The binder covers a patch of the UPF0125 protein G3I08_09960 from Ferrovum where helices meet loops and a short stretch of strand. This surface mixes leucines and alanines with acidic side chains and small polar ones.

Target sequence: MDVTVVYALPEHQFIRKVRVSDTALIADALAASGVLEKYPDIDWAREAIGVWGRVRSLTTPLRPGDRVEIYRPRQVDPKAQRRSRLKSS

The binder is an antibody Fv with a heavy chain (HC) and a light chain (LC), each numbered sequentially rather than by an antibody scheme.

Starting design: VH: QVQLVQSGAEVKKPGASVKVSCKASGYNFKKSYTNWVRQATGQGLEWMGWMYPVLGLTGYAQKFQGRVTMTRNTSISTAYMELSSLRSEDTAVYYCARFVGARPIVSDDGTDVWGQGTTVTVSS VL: QSVLTQPPSVSAAPGQKVTISCSGSSSIIGSNSVYWYQQLPGTAPKLLIYSNNKRPSGIPDRFSGSKSGTSATLGITGLQTGDEADYYCGTYDVSEEVTFVFGGGTKLTVL

Predicted structure:
């Protein structure tokens, strides 16, 4: 199925149409879009992400034509994020 | 080549925990789901959960909710499965695997990858 | 407690054809793609069929899959003694979360 990933920024938009499997999650669309590589400093596990204006978990199944919207990020402590990754490994 | 190599056999007492490692090579571990499957002697396959390394996301089978934790270290392409409060019924071979098919989108050759299995024995 | 039901065993002679069934609810098999796995004795499972009827690279065309309604079928033609194994169906369950479930398994004996 085809879905669109959108991240609105003050001066431009990140917009990518991606092809994902019929059982794909929001997380799969993010990974396929390249948004994780373009914005590596965002804590994507805590990011407010939604479909059609409603916030959803990253594990929410997608439907064909869904618009995955990345909302304005909360301020994230990079030190806590790095320490959390080291502990969980 | 593409492979998953698991840690060695474990012998545990009831009430203990076990942590099995699974090292991936030859493919994009960070963007591939790692599944964990177990099999008791003479029994069928039992799916335990999936873990998505790039985002640290997991989904667990209801039976294991509260007892299982699946983690990773992406810098060494290694997945981990920890099962706590072990019982004799948890005696099994534990596999890690990269599944093929509808979720997630996987390699275009349609090939799954399985670890060699890790025997966990829980004896009273 | 398996939501996917398979016969516990099937058997046939070398060179013959066998089918292995997998049945479940309309909300599981009816709505989701079916996968088939072969497990040779003492080894890890191996994918034979994905997305109901597709074969991974390296799987011979004597293995086939189909789905109709709430039932899926693995077909094996030209049976060989090396086909003696356990066979599992599996599918995703996407009702609330995305999880996976295996059938109970079918032991194939080649006599």

Every structure and every shift in binding here comes from computation, not experiment. Each variant is built on, and compared with, the parent sequence, meaning the best design so far.

## HC R103G and P104A

Q: In CDR-H3, HC R103 grazes target S21 and D28, while HC P104 rests against D28. Where does a variant with R103G and P104A land relative to the parent sequence?

A: Above it in predicted binding, so both replacements carry forward. The new residues make only light contact, but HC Y52 gains a hydrogen bond to target D28. A less bulky, more flexible loop may settle more easily, though the two effects cannot be separated here.

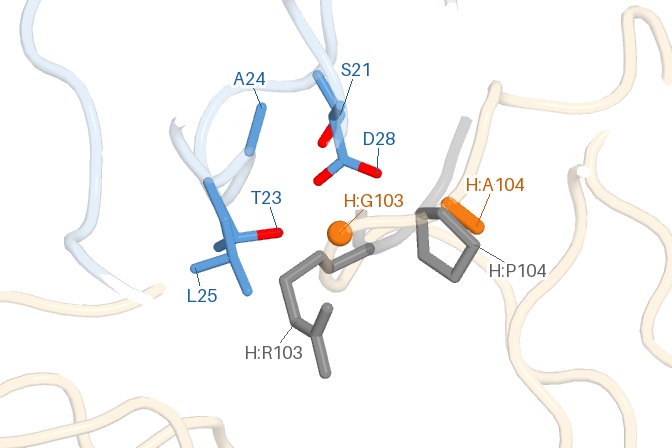
HC R103G and P104A near target S21, T23 and D28, with old side chains gray, new ones orange and target residues blue. Here and below, any dashes link polar atoms that lie close in one sampled model; a bond that most other predictions lack is treated as absent in the text.

## HC W50L and G103A

Q: HC W50 in CDR-H2 lies against target L25 and T59, and HC G103 skims target S21 and D28. How does predicted affinity change with W50L and G103A?

A: It falls sharply, and the parent sequence stays. No reliable bound structure emerges, so there are no contacts to interpret. Losing the broad ring, restricting the loop or both could be responsible.

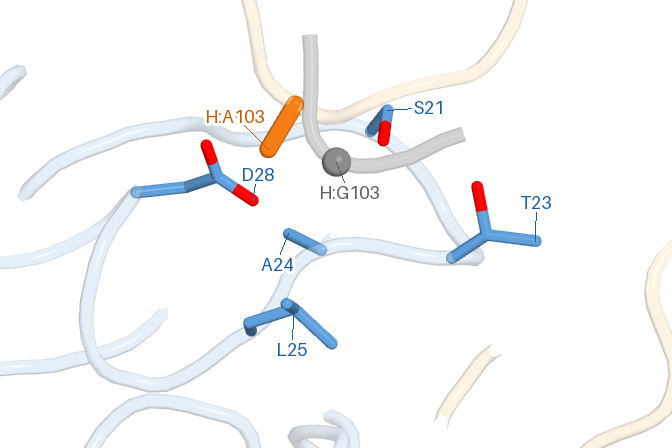
HC G103A near target S21 and D28, with the variant laid onto the parent's pose.

## HC Y33F and G101A

Q: HC Y33 in CDR-H1 touches target L25 and hydrogen-bonds to target D28. In CDR-H3, the HC G101 backbone bonds to target S21 and T23. Could Y33F with G101A cost the binder some grip?

A: Yes, the predicted grip loosens greatly, and the pair is dropped. The binder cannot be placed with confidence. Phenylalanine lacks tyrosine's hydroxyl, and alanine allows fewer backbone shapes than glycine, so either replacement may disrupt hydrogen bonds.

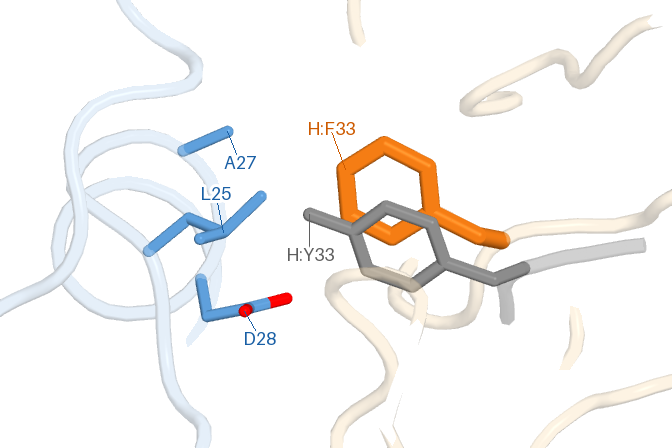
HC Y33F beside target L25, A27 and D28.

## HC L55F and LC E97G

Q: HC L55 in CDR-H2 meets target A27 and L36, while LC E97 in CDR-L3 has no lasting contact. Is the variant with L55F and E97G better, worse or a tie?

A: Better, by prediction, and both are kept. HC F55 retains leucine's partners and adds target L30, W44 and L58. LC G97 brushes target T59 and P61, while LC V98 loses its contact with P61. The ring plausibly fills a hydrophobic pocket more completely, but removing the glutamate may also contribute.

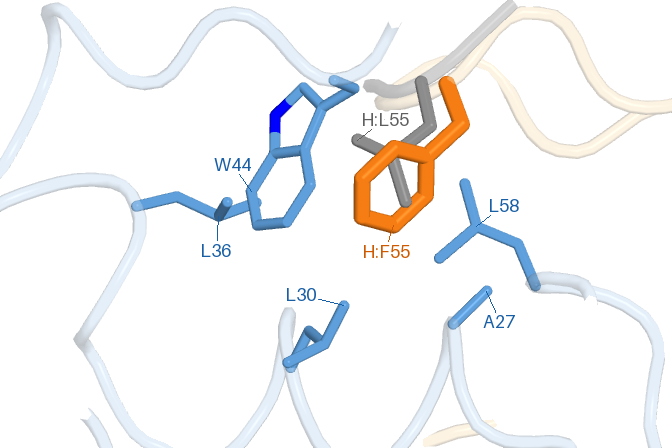
HC L55F among target A27, L30, L36, W44 and L58.

## LC V98L

Q: LC V98 in CDR-L3 sits against target T23 and L25. Where does V98L place relative to the parent sequence?

A: Above it in predicted binding, making this the new parent sequence. Leucine touches the same residues, so the contacts alone do not explain the gain. Its longer nonpolar side chain may fit them more snugly.

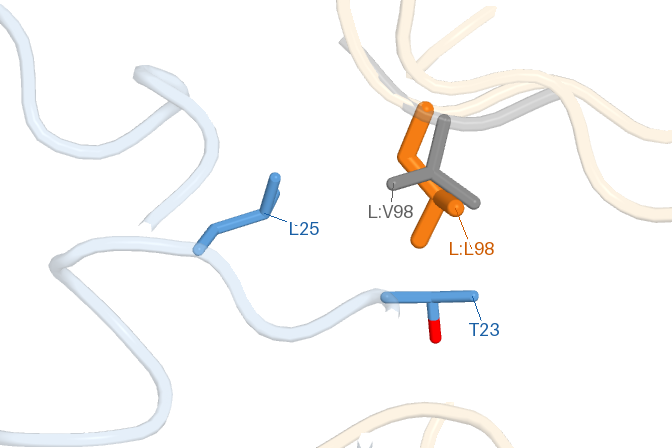
LC V98L next to target T23 and L25.

## LC L98N

Q: LC L98 now covers target T23 and L25. What does L98N, similar in size but polar, do to predicted affinity?

A: It falls, so leucine stays. Asparagine still meets target L25 and hydrogen-bonds to the target T23 backbone, but LC V94 loses its packing against T23. The new bond probably does not repay the cost of taking an amide out of water and giving up nonpolar contact.

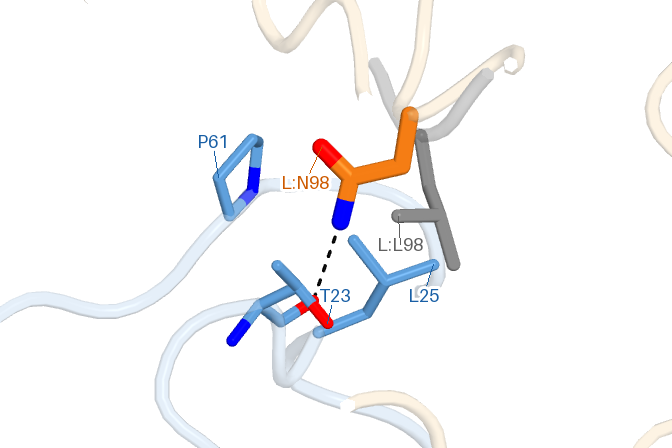
LC L98N with target T23, L25 and P61.

## HC Y33I

Q: HC Y33 both leans on target D28 and hydrogen-bonds to it. Could Y33I weaken the binder's hold?

A: Yes, the modelled hold is far weaker, and tyrosine is retained. Isoleucine makes no consistent contact, and neighboring interactions shift: HC W50 trades target L25 for T59, and the backbone bond to target T23 passes from HC G101 to A102. Tyrosine's reach and hydroxyl appear to anchor the binder at D28.

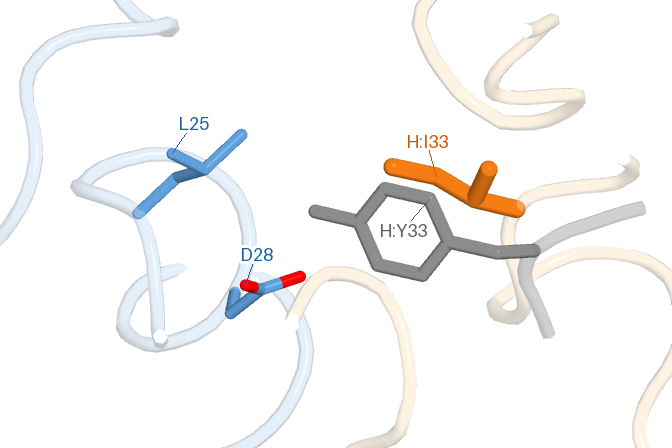
HC Y33I near target L25 and D28.

## HC G103R

Q: The HC G103 backbone hydrogen-bonds to target S21 in the parent sequence. Does G103R, restoring the starting residue, count as better, worse or a tie?

A: Worse in predicted binding, so glycine remains. Arginine only grazes target S21 and D28. The bond to S21 disappears, as does one from the HC A104 backbone to D28, although HC I105 gains contact with target A32. Glycine likely lets the loop approach closely enough to bond.

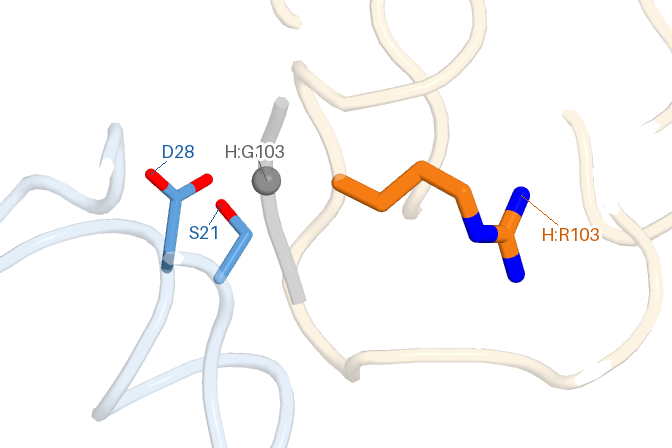
HC G103R beside target S21 and D28.

## HC A102M

Q: HC A102 in CDR-H3 makes glancing contact with target S21 and T23. Where does A102M stand against the parent sequence?

A: Above it, as computed, and methionine carries forward. It touches the same residues just as lightly, while HC A104 loses its backbone bond to target D28 and its packing against target A31. These contacts do not account for the improvement.

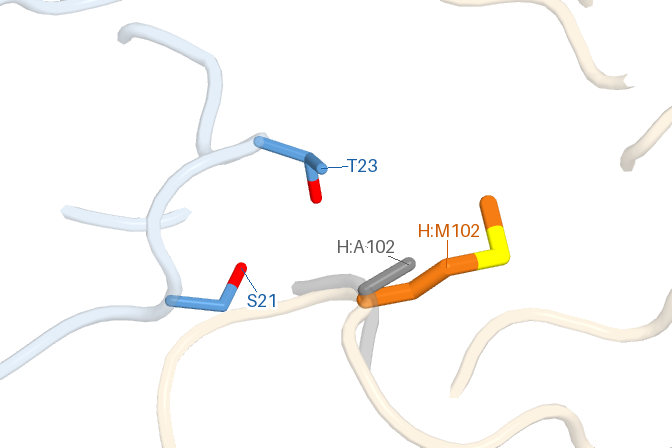
HC A102M near target S21 and T23.

## HC G103M

Q: HC G103 hydrogen-bonds to target S21, including backbone to backbone. How does predicted affinity respond to G103M?

A: It drops, and the variant is set aside. Methionine merely brushes S21, without the bonds. HC V106 picks up target R19 and V20, but LC L98 loses target T23. Since an uncharged side chain also hurts here, bulk or backbone shape seems a likelier problem than charge.

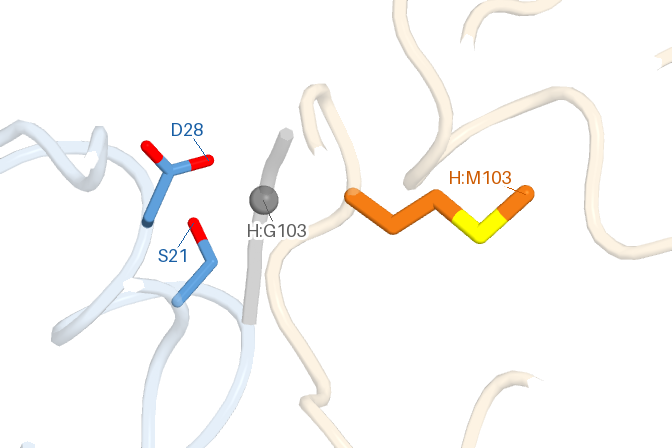
HC G103M with target S21 and D28.

## HC V106I

Q: In the parent sequence, HC V106 in CDR-H3 has no persistent target contact. Could V106I cost any grip?

A: No, the predicted grip stays about as before, and valine is kept. Isoleucine also fails to engage the target, which probably leaves its extra carbon with little to do.

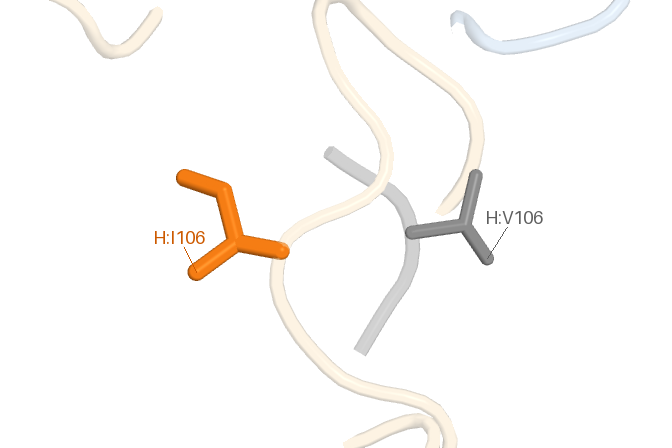
HC V106I, with the parent laid onto the variant's pose and no target residue close enough to draw.

## HC Y33P and F55I

Q: HC Y33 bonds to target D28, and HC F55 nestles among target A27, L30, L36, W44 and L58. Are Y33P and F55I together better, worse or a tie?

A: Far worse, by prediction, and neither is kept. Proline has no stable target contact, isoleucine reaches only A27 and L36, and HC G103 loses its bonds to target S21. Both aromatic sites are disturbed at once, so each one's share of the loss is unknown.

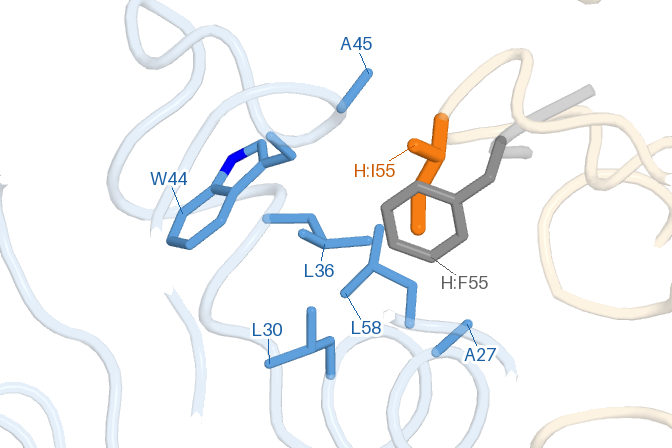
HC F55I amid target A27, L30, L36, W44 and L58.

## HC G101I

Q: HC G101 uses its backbone to hydrogen-bond with target S21 and T23. Where does G101I land relative to the parent sequence?

A: Below it in predicted binding, so glycine stays. Isoleucine loses those bonds and only skims S21, and HC K31 in CDR-H1 stops packing against target A31. A branched side chain probably keeps the backbone from its bonding position.

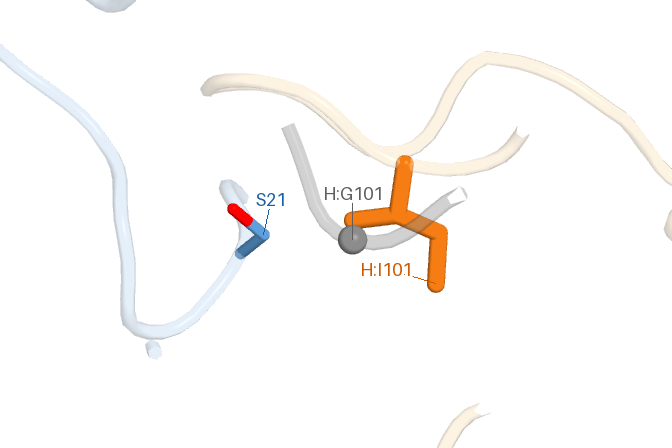
HC G101I next to target S21.

## HC W50F

Q: HC W50 rests on target L25. What happens to predicted affinity with W50F?

A: It declines, and tryptophan remains. Phenylalanine is also aromatic but makes no sustained target contact, suggesting that reaching L25 takes the larger ring system.

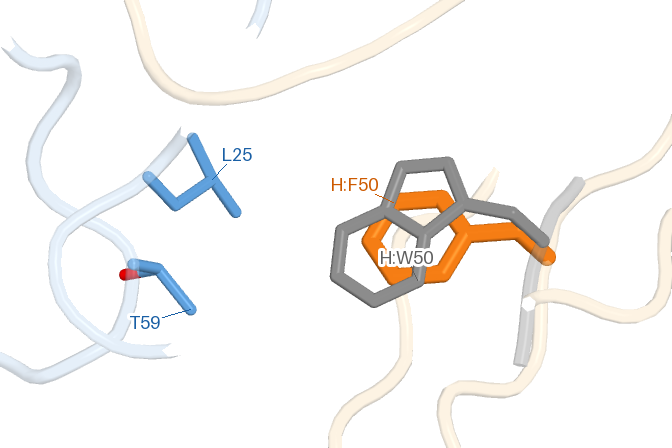
HC W50F near target L25 and T59.

## HC A104I

Q: HC A104 lightly touches target R19, V20, S21, D28 and A32. Could A104I loosen the grip?

A: No, the computed grip is about the same, and the parent sequence stands. Isoleucine does pack against target A31 and A32, but perhaps the cost of accommodating it offsets the added contact.

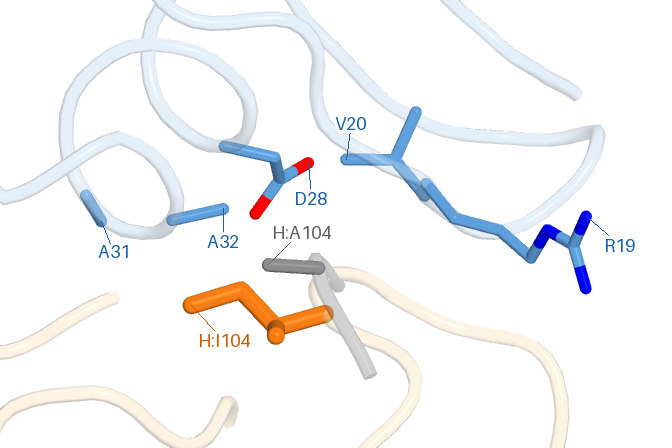
HC A104I with target R19, V20, D28, A31 and A32.

## LC G97F

Q: LC G97 just reaches target T59 and P61. Is G97F better, worse or a tie?

A: A predicted tie, so glycine is retained. Phenylalanine makes the same faint contacts, which suggests that this spot offers a ring no pocket to fill.

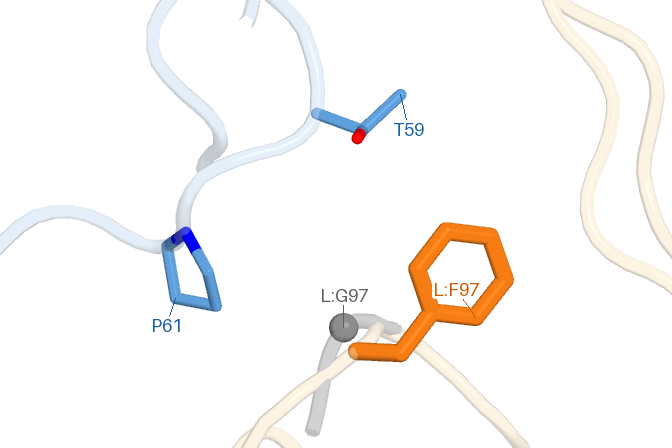
LC G97F beside target T59 and P61.

## The final design

The best design overall is the one formed by HC A102M. It also carries HC L55F, R103G and P104A, plus LC E97G and V98L. It is predicted to bind far better than the start, and its interface is modelled with confidence.

Final design: VH: QVQLVQSGAEVKKPGASVKVSCKASGYNFKKSYTNWVRQATGQGLEWMGWMYPVFGLTGYAQKFQGRVTMTRNTSISTAYMELSSLRSEDTAVYYCARFVGMGAIVSDDGTDVWGQGTTVTVSS VL: QSVLTQPPSVSAAPGQKVTISCSGSSSIIGSNSVYWYQQLPGTAPKLLIYSNNKRPSGIPDRFSGSKSGTSATLGITGLQTGDEADYYCGTYDVSEGLTFVFGGGTKLTVL

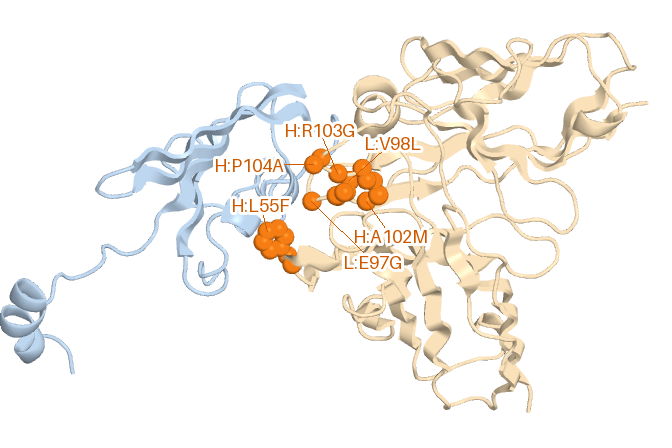
The whole final complex, with the target pale blue, the binder pale orange and side chains that differ from the start as orange spheres.

## What this target wants

The predictions favor aromatic side chains at the core of the interface. Tyrosines at HC 33 and 52 hydrogen-bond to target D28, tryptophan at HC 50 reaches target L25, and phenylalanine at HC 55 occupies the pocket of target A27, L30, L36, W44 and L58. Nearby, HC L57 covers target L58 and T59, and HC K31 forms a salt bridge with target E37. The roles of HC K31, Y52 and L57 rest on modelled contacts alone, and HC 55 is never varied by itself.

Along target S21 and T23, the predictions favor glycine at HC 101 and 103, where the backbone does the bonding. Methionine is preferred to alanine between them, for unclear reasons. LC 98 is best served by a nonpolar leucine against target T23 and L25, with LC Y92 and V94 also touching T23.

For predicted affinity, avoid shrinking the aromatic residues, putting bulky side chains at HC 101 or 103, or placing a polar amide at LC 98. Extra hydrophobic bulk at HC 104, HC 106 or LC 97 is tolerated but brings no expected gain.